Editing a minibinder against an archaeal MoaD/ThiS family protein

The target is a MoaD/ThiS family protein from Archaea.

Target sequence: MPKIRVKLFANLREFTGTKELDVDSGTVRDVLQKLCRKFPGFEKMIFDGEKIKPYINVFLNGMNVLDNGGLETMLHTDDEIAIFPPVSGG

Starting binder, 68 residues: MSPEEALERLIFKIETLIDVIEFYKKYGHLSASGSEKILRIIRIYYESTVEFIEENREELLEALKRLL

In silico complex, binder last:
């Protein structure tokens, strides 16, 4: 399994107690699912059913995932996933 | 909110903002679409920080006086 660096921002840091962690996973979706298992309640912060909530931004190596390969994008060791939740900007 | 809590929250917001700015420095050149999204995130986090400072001005000033 590739080792993936995950970076969490804003209220995701408060919720999980960490700003980053390593996850062994082959796809972006699997990374997110493993985060949901590790942190109970995380799924309600980022998922609406099977889809990512509006205004959640997930980046893979600086490229927005939904604009490129989507959640089934395959990962390689040392890939970086960054997750930005919406902040109360209104 | 106590002065100490307000200062800790401000530090947290500033650290988060610095980290998003570093993310932009690392990846902001890759595409115009990605750059635009990251810059919008920076703006939103910055505005949230400014709002927090304005809402907690007295507590934050008291916290800083205690350090000096």
């Amino acid at each position: 399994m590739p080792k993936i660096r995950v970076k969490l921002f804003a209220n995701l840091r408060e919720f999980t107690g960490t700003k980053e962690l390593d996850v062994d996973s082959g796809t972006v979706r699997d990374v997110l699912q493993k985060l949901c298992r590790k942190f109970p309640g995380f799924e309600k912060m980022i998922f609406d059913g099977e889809k990512i909530k509006p205004y959640i931004n997930v980046f893979l190596n600086g490229m927005n995932v939904l604009d490129n390969g989507g959640l089934e994008t395959m990962l390689h060791t040392d890939d970086e996933i960054a997750i930005f939740p919406p902040v109360s900007g209104g | 909110m106590s002065p100490e809590e307000a200062l800790e929250r401000l530090i947290f917001k500033i650290e988060t903002l610095i980290d998003v700015i570093e993310f932009y420095k690392k990846y902001g050149h890759l595409s115009a679409s990605g750059s635009e999204k990251i810059l919008r995130i920076i703006r939103i986090y910055y505005e949230s920080t400014v709002e927090f400072i304005e809402e907690n001005r007295e507590e934050l000033l008291e916290a800083l006086k205690r350090l000096l």

All structures here, and every gain, loss or tie in binding, are computed rather than measured.

Problem: The starting binder is our first working design. Tyr27→Glu replaces a helix 1 tyrosine that lies against the target's Asn61, Gly62 and Glu80 and hydrogen-bonds to Glu80. What is the expected affinity change?

Solution: A large decrease, and the variant cannot be placed on the target with confidence. Glutamate removes the ring and brings a negative charge toward Glu80, and both probably hurt. Tyr27 stays.

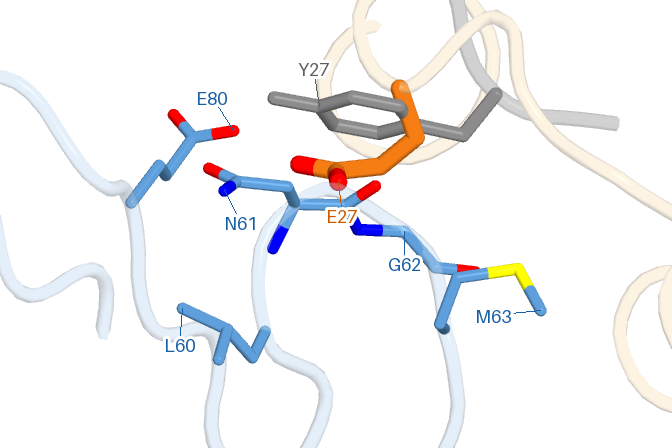
Tyr27→Glu laid onto the earlier design's pose near target Asn61, Gly62 and Glu80, with the old side chain gray, the new one orange and target residues blue. Dashes in these pictures mark polar contacts in a single prediction; the description keeps to bonds found in a majority of the models.

Problem: Ile41, on the binder's helix 2, touches target Asn57, Phe59 and Phe84. Does Ile41→Met leave the target more firmly bound?

Solution: No, the predicted hold is less firm. Methionine keeps both phenylalanines but loses Asn57, and binder Asp19 loses its salt bridge to target Lys19. A flexible chain may fill this spot less neatly than branched isoleucine.

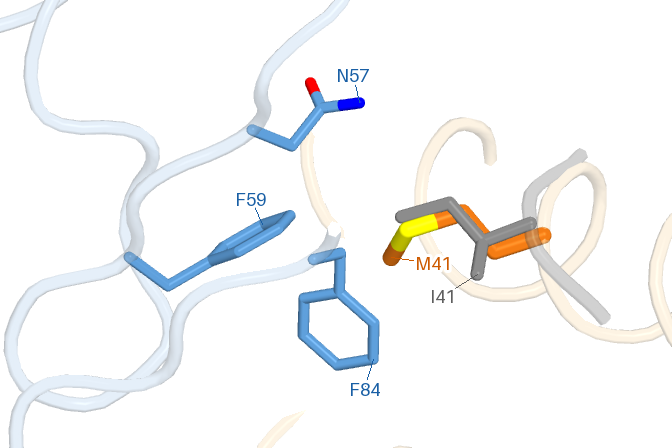
Ile41→Met with target Asn57, Phe59 and Phe84.

Problem: Ile38, also on helix 2, rests against target Phe59. Is the Ile38→Leu variant going to bind worse?

Solution: No, about equally in the prediction, so Ile38 stays. Leucine reaches target Phe84 as well as Phe59, and binder Lys26 pairs with target Glu80. However, binder Leu30 leaves target Gly62 and Met63, and binder Ile41 leaves Phe59. The gains and losses plausibly cancel.

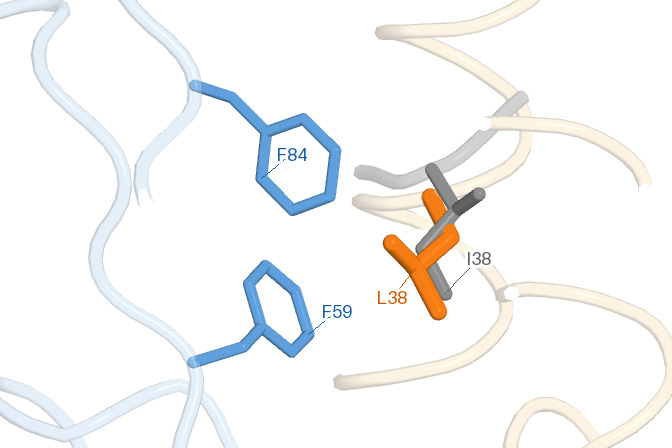
Ile38→Leu with target Phe59 and Phe84.

Problem: Leu30, at the end of the binder's helix 1, covers target Gly62 and Met63. How does Leu30→Ala affect the favourability of binding?

Solution: Computed favourability goes down. Alanine only grazes target Asn61, Gly62 and Met63. Although binder Lys26 gains a salt bridge to target Glu80, a methyl group seems too small to replace leucine's nonpolar cover.

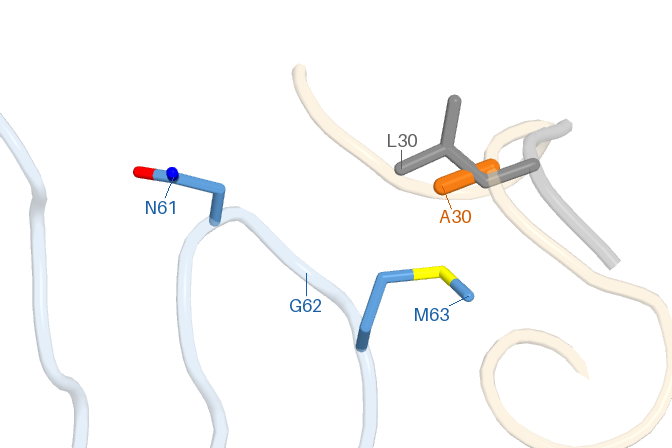
Leu30→Ala with target Asn61, Gly62 and Met63.

Problem: Ile41→Thr changes the binder residue that meets target Asn57, Phe59 and Phe84. Does the binder attach better than before?

Solution: No, it is predicted to attach far less well, and no reliable bound arrangement emerges. Threonine is branched like isoleucine but smaller and polar, which probably suits the two aromatic rings poorly.

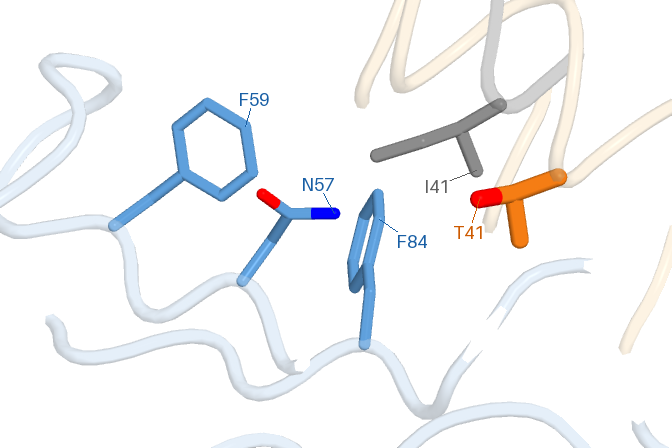
Ile41→Thr with target Asn57, Phe59 and Phe84.

Problem: Ile38→Phe puts a ring where the binder's isoleucine touches target Phe59. Would this variant outcompete the working design?

Solution: No, it is expected to lose by a wide margin. The ring touches target Phe59 and Gly62, and binder Phe23 and Lys26 gain contacts. But binder Asp19 parts from target Lys19, and binder Lys37 from target Asn64. The extra bulk may shift how the helices sit.

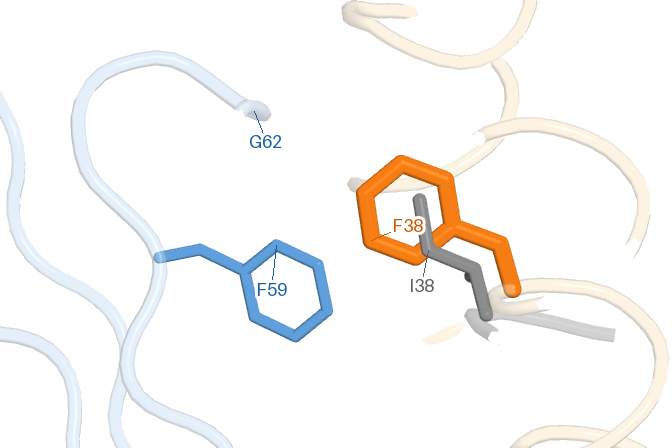
Ile38→Phe with target Phe59 and Gly62.

Problem: Phe23, on the binder's helix 1, nestles against target Phe59, Ala82 and Phe84. What affinity change is expected for Phe23→Leu?

Solution: A large decrease. Leucine retains only Phe84. Surrounding contacts rearrange too, with binder Leu30 slipping off target Gly62 and binder Asp19 gaining target Phe9 while losing Lys19. Leucine apparently cannot span this hydrophobic patch as a flat ring does.

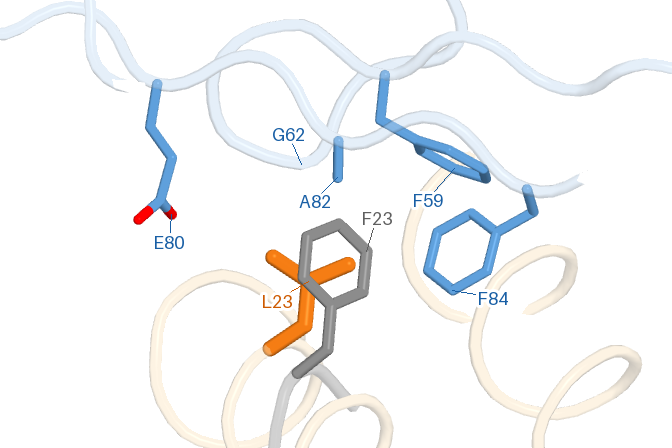
Phe23→Leu with target Phe59, Ala82 and Phe84.

Problem: Asp19, on the binder's helix 1, forms salt bridges with target Arg13 and Lys19. Is the target held more firmly after Asp19→Trp?

Solution: No, less firmly, as modelled. Tryptophan lies against target Lys7 and Phe9 instead. Binder Glu15 picks up Arg13, while binder Tyr45 loses target Phe84. The new packing probably does not repay the loss of an acid beside two positive charges.

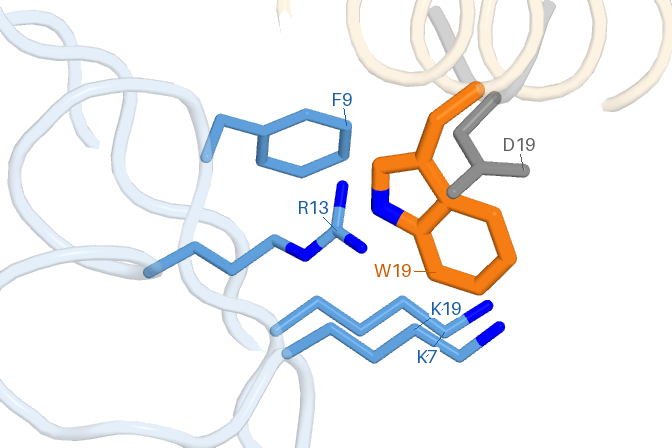
Asp19→Trp with target Lys7, Phe9, Arg13 and Lys19.

Problem: Tyr27→Met replaces the binder ring that touches target Asn61 and Gly62 and hydrogen-bonds to Glu80. Will the variant bind worse?

Solution: Yes, predicted binding is far worse, with no trustworthy placement on the target. Since a neutral replacement also fares badly, charge alone is unlikely to explain the glutamate result. The ring, its hydroxyl or both appear to matter.

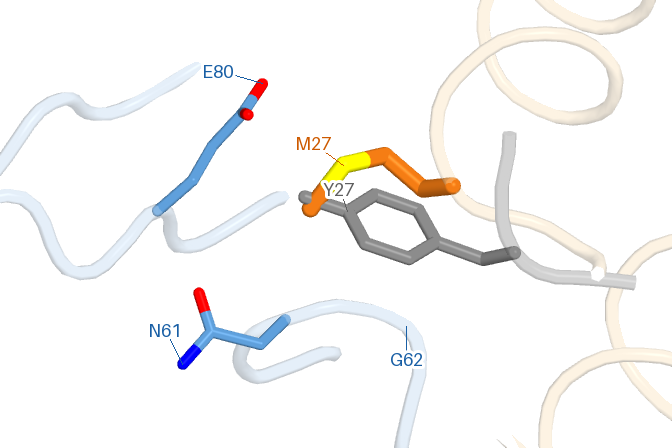
Tyr27→Met with target Asn61, Gly62 and Glu80.

Problem: Lys37, on the binder's helix 2, touches target Asn64 and forms a salt bridge with Asp67. What does Lys37→Gln do to the favourability of binding?

Solution: It goes up in the prediction, and Gln37 joins the working design. Glutamine still touches Asn64 and now hydrogen-bonds to both Asn64 and Asp67. An amide can donate and accept hydrogen bonds, which may suit this pair better than lysine's charge.

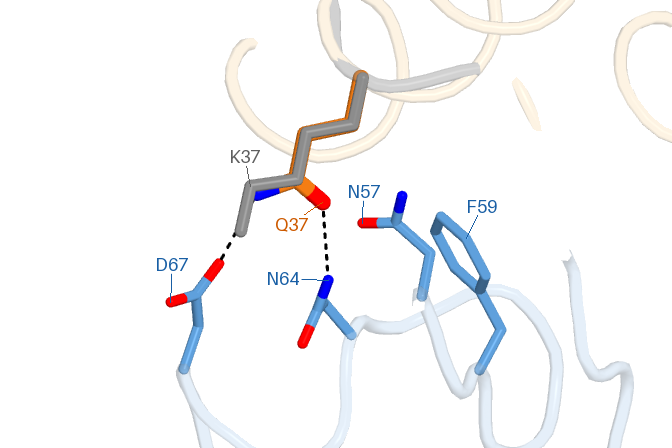
Lys37→Gln with target Asn57, Phe59, Asn64 and Asp67.

Problem: Phe23→Met swaps out the binder ring lying on target Phe59, Ala82 and Phe84. Does the binder now attach better?

Solution: No, modelled attachment is much poorer. Methionine touches the same target residues, but binder Thr16, Asp19 and Leu30 lose packing against target Ala10, Arg13 and Gly62, respectively. Together with the leucine result, this suggests that the site needs the ring's rigid shape as well as its reach.

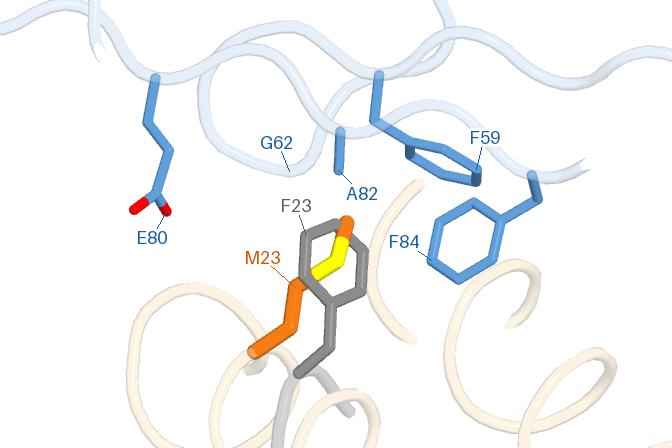
Phe23→Met with target Phe59, Ala82 and Phe84.

Problem: Tyr45, on the binder's helix 2, contacts target Ala10, Phe84 and Val87 and hydrogen-bonds to the backbone of Pro85. Would Tyr45→Leu beat the working design to the target?

Solution: No, it is predicted to lose heavily. Leucine makes no lasting contact, and binder Phe12 and Ile41 also lose packing. Tyrosine probably ties two target loops together, a job for which leucine lacks both the length and the hydroxyl.

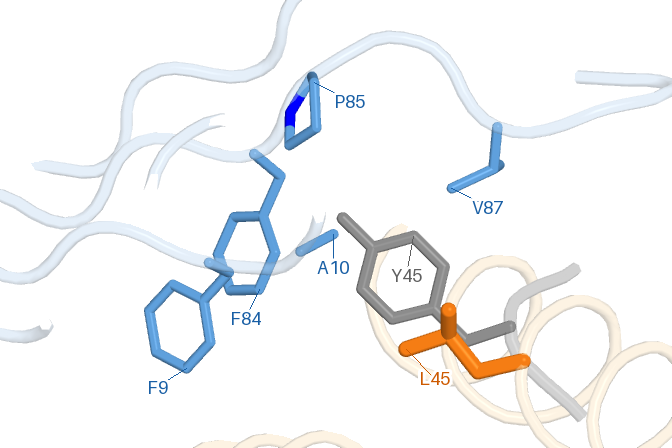
Tyr45→Leu with target Ala10, Phe84, Pro85 and Val87.

Problem: Ile44, on the binder's helix 2, leans on Val87 in a target loop. What is the expected affinity change for Ile44→Leu?

Solution: None to speak of, so the edit is not kept. Leucine has no persistent partner, while binder Ser48 gains a hydrogen bond to the backbone of target Ser88. Either that compensates, or isoleucine's contact contributes little.

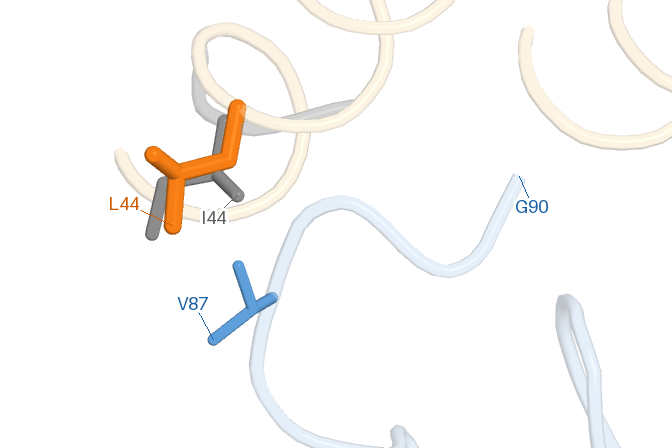
Ile44→Leu with target Val87 and Gly90.

Problem: Binder Gln37 hydrogen-bonds to target Asn64 and Asp67. Does Gln37→Asn give a firmer hold than the working design has?

Solution: No, the computed hold is weaker. Asparagine loses both bonds and settles against target Phe59. With one less methylene, the same amide probably falls short of its partners.

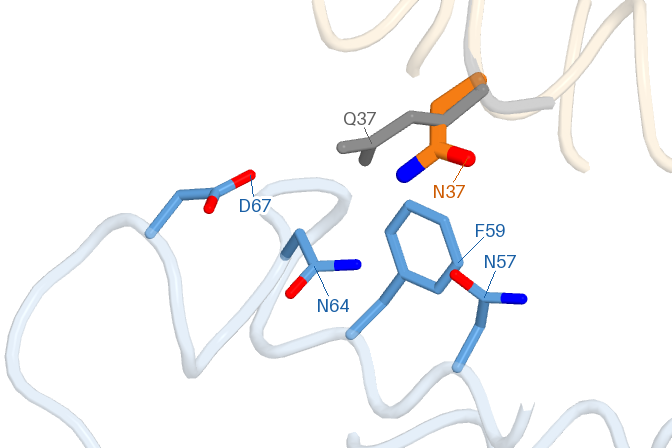
Gln37→Asn with target Phe59, Asn64 and Asp67.

Problem: Thr16, on the binder's helix 1, touches Ala10 in a target loop. Is Thr16→Asn going to make binding worse?

Solution: No, predicted binding is better, and Asn16 is carried forward. Asparagine keeps the contact and adds a hydrogen bond to Ala10's backbone. Its amide likely reaches a polar group that threonine's shorter side chain misses.

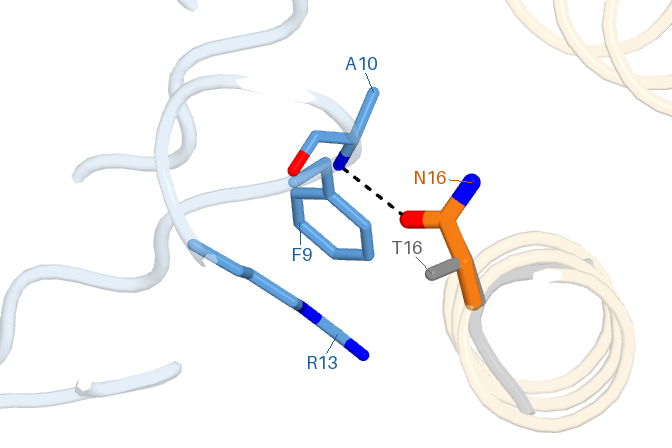
Thr16→Asn with target Phe9, Ala10 and Arg13.

Problem: Binder Ile38 still rests on target Phe59. With Asn16 and Gln37 in place, how does Ile38→Leu affect the favourability of binding?

Solution: It is essentially unaffected in the prediction, and Ile38 stays. Leucine again adds target Phe84, and binder Phe23, Gln37 and Tyr45 gain contacts. Yet binder Leu30 again leaves target Gly62 and Met63, and binder Val20 leaves target Phe9. This looks like another even trade.

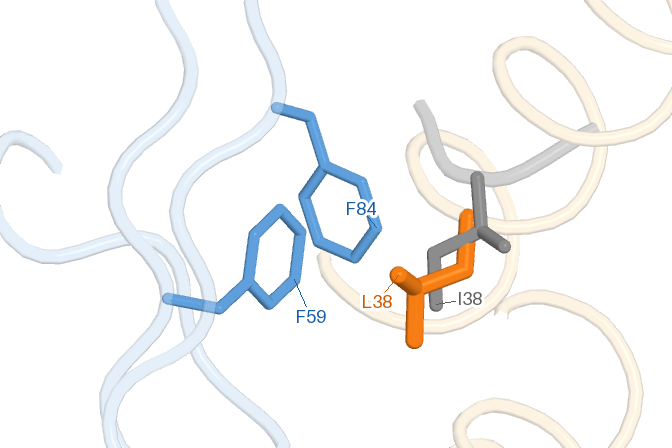
Ile38→Leu with target Phe59 and Phe84.

Problem: Binder Ile44 touches only target Val87. After Ile44→Met, does the binder attach better than before?

Solution: Yes, it is predicted to attach better, and Met44 enters the working design. Methionine contacts target Pro86 as well as Val87. Its longer, unbranched chain probably follows this nonpolar loop in a way that neither isoleucine nor leucine can.

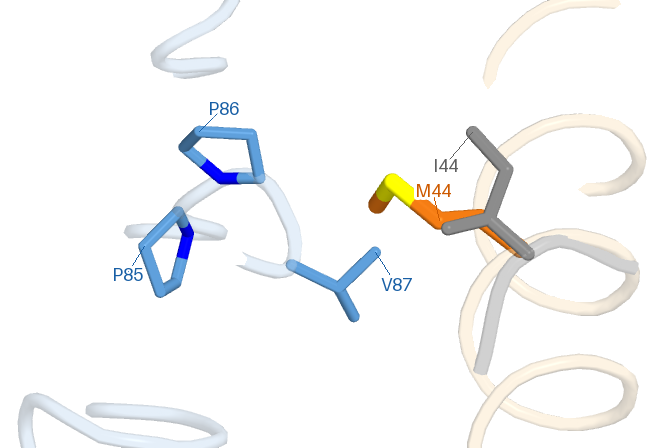
Ile44→Met with target Pro85, Pro86 and Val87.

Problem: Lys26, on the binder's helix 1, now forms a salt bridge with target Glu80. Would the Lys26→Trp variant outcompete the working design?

Solution: No, it is expected to lose. Tryptophan finds no stable contact. Elsewhere in the binder, Asp19, Phe23 and Tyr45 gain some packing, while Asn16 and Asp19 lose some. Giving up the charge pair is the likely cost.

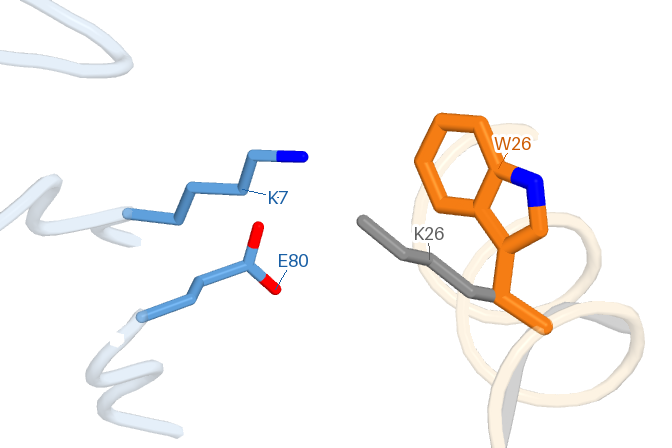
Lys26→Trp with target Lys7 and Glu80.

Problem: Glu15, on the binder's helix 1, forms a salt bridge with target Lys19. What affinity change should we expect from Glu15→Asp?

Solution: Hardly any is predicted, so Glu15 stays. Aspartate pairs with both target Arg13 and Lys19. The contacts do not explain why the added bridge brings no benefit.

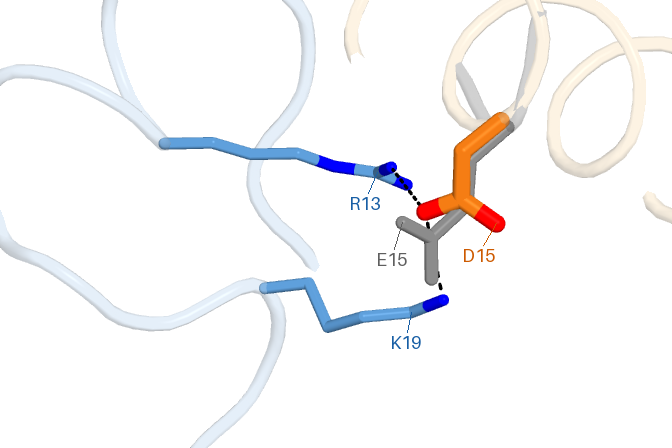
Glu15→Asp with target Arg13 and Lys19.

The best design overall carries Thr16→Asn, Lys37→Gln and Ile44→Met. It is predicted to bind far better than the starting binder, and its interface is modelled with confidence.

Final binder: MSPEEALERLIFKIENLIDVIEFYKKYGHLSASGSEQILRIIRMYYESTVEFIEENREELLEALKRLL

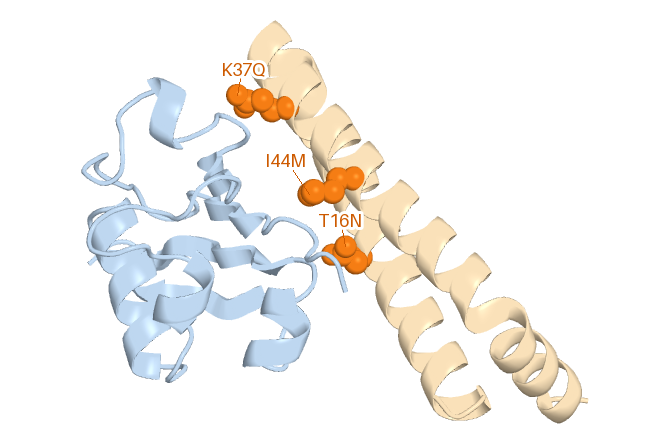
The whole final complex, with the target pale blue, the binder pale orange and the side chains of Asn16, Gln37 and Met44 as orange spheres.

The predictions favour a binder that covers the target's Phe59, Ala82 and Phe84 with closely fitting hydrophobic side chains: phenylalanine at 23, isoleucine at 41, and isoleucine or leucine at 38. Beside this core, they favour Tyr27 reaching target Glu80, Tyr45 reaching the backbone of target Pro85, and Leu30 covering target Gly62 and Met63.

Around those positions, the predicted gains appear to come from side chains with suitable reach and chemistry: asparagine at 16 for the backbone of target Ala10, glutamine at 37 for target Asn64 and Asp67, and methionine at 44 for target Pro86 and Val87. The predictions also favour keeping binder Asp19 opposite target Arg13 and Lys19, and binder Lys26 opposite target Glu80, while either acid serves at 15.

They weigh against trading the binder's rings at 23, 27 or 45 for the non-aromatic side chains tried, shortening 30 or 37, and placing phenylalanine at 38, threonine or methionine at 41, or tryptophan at the charged positions 19 and 26.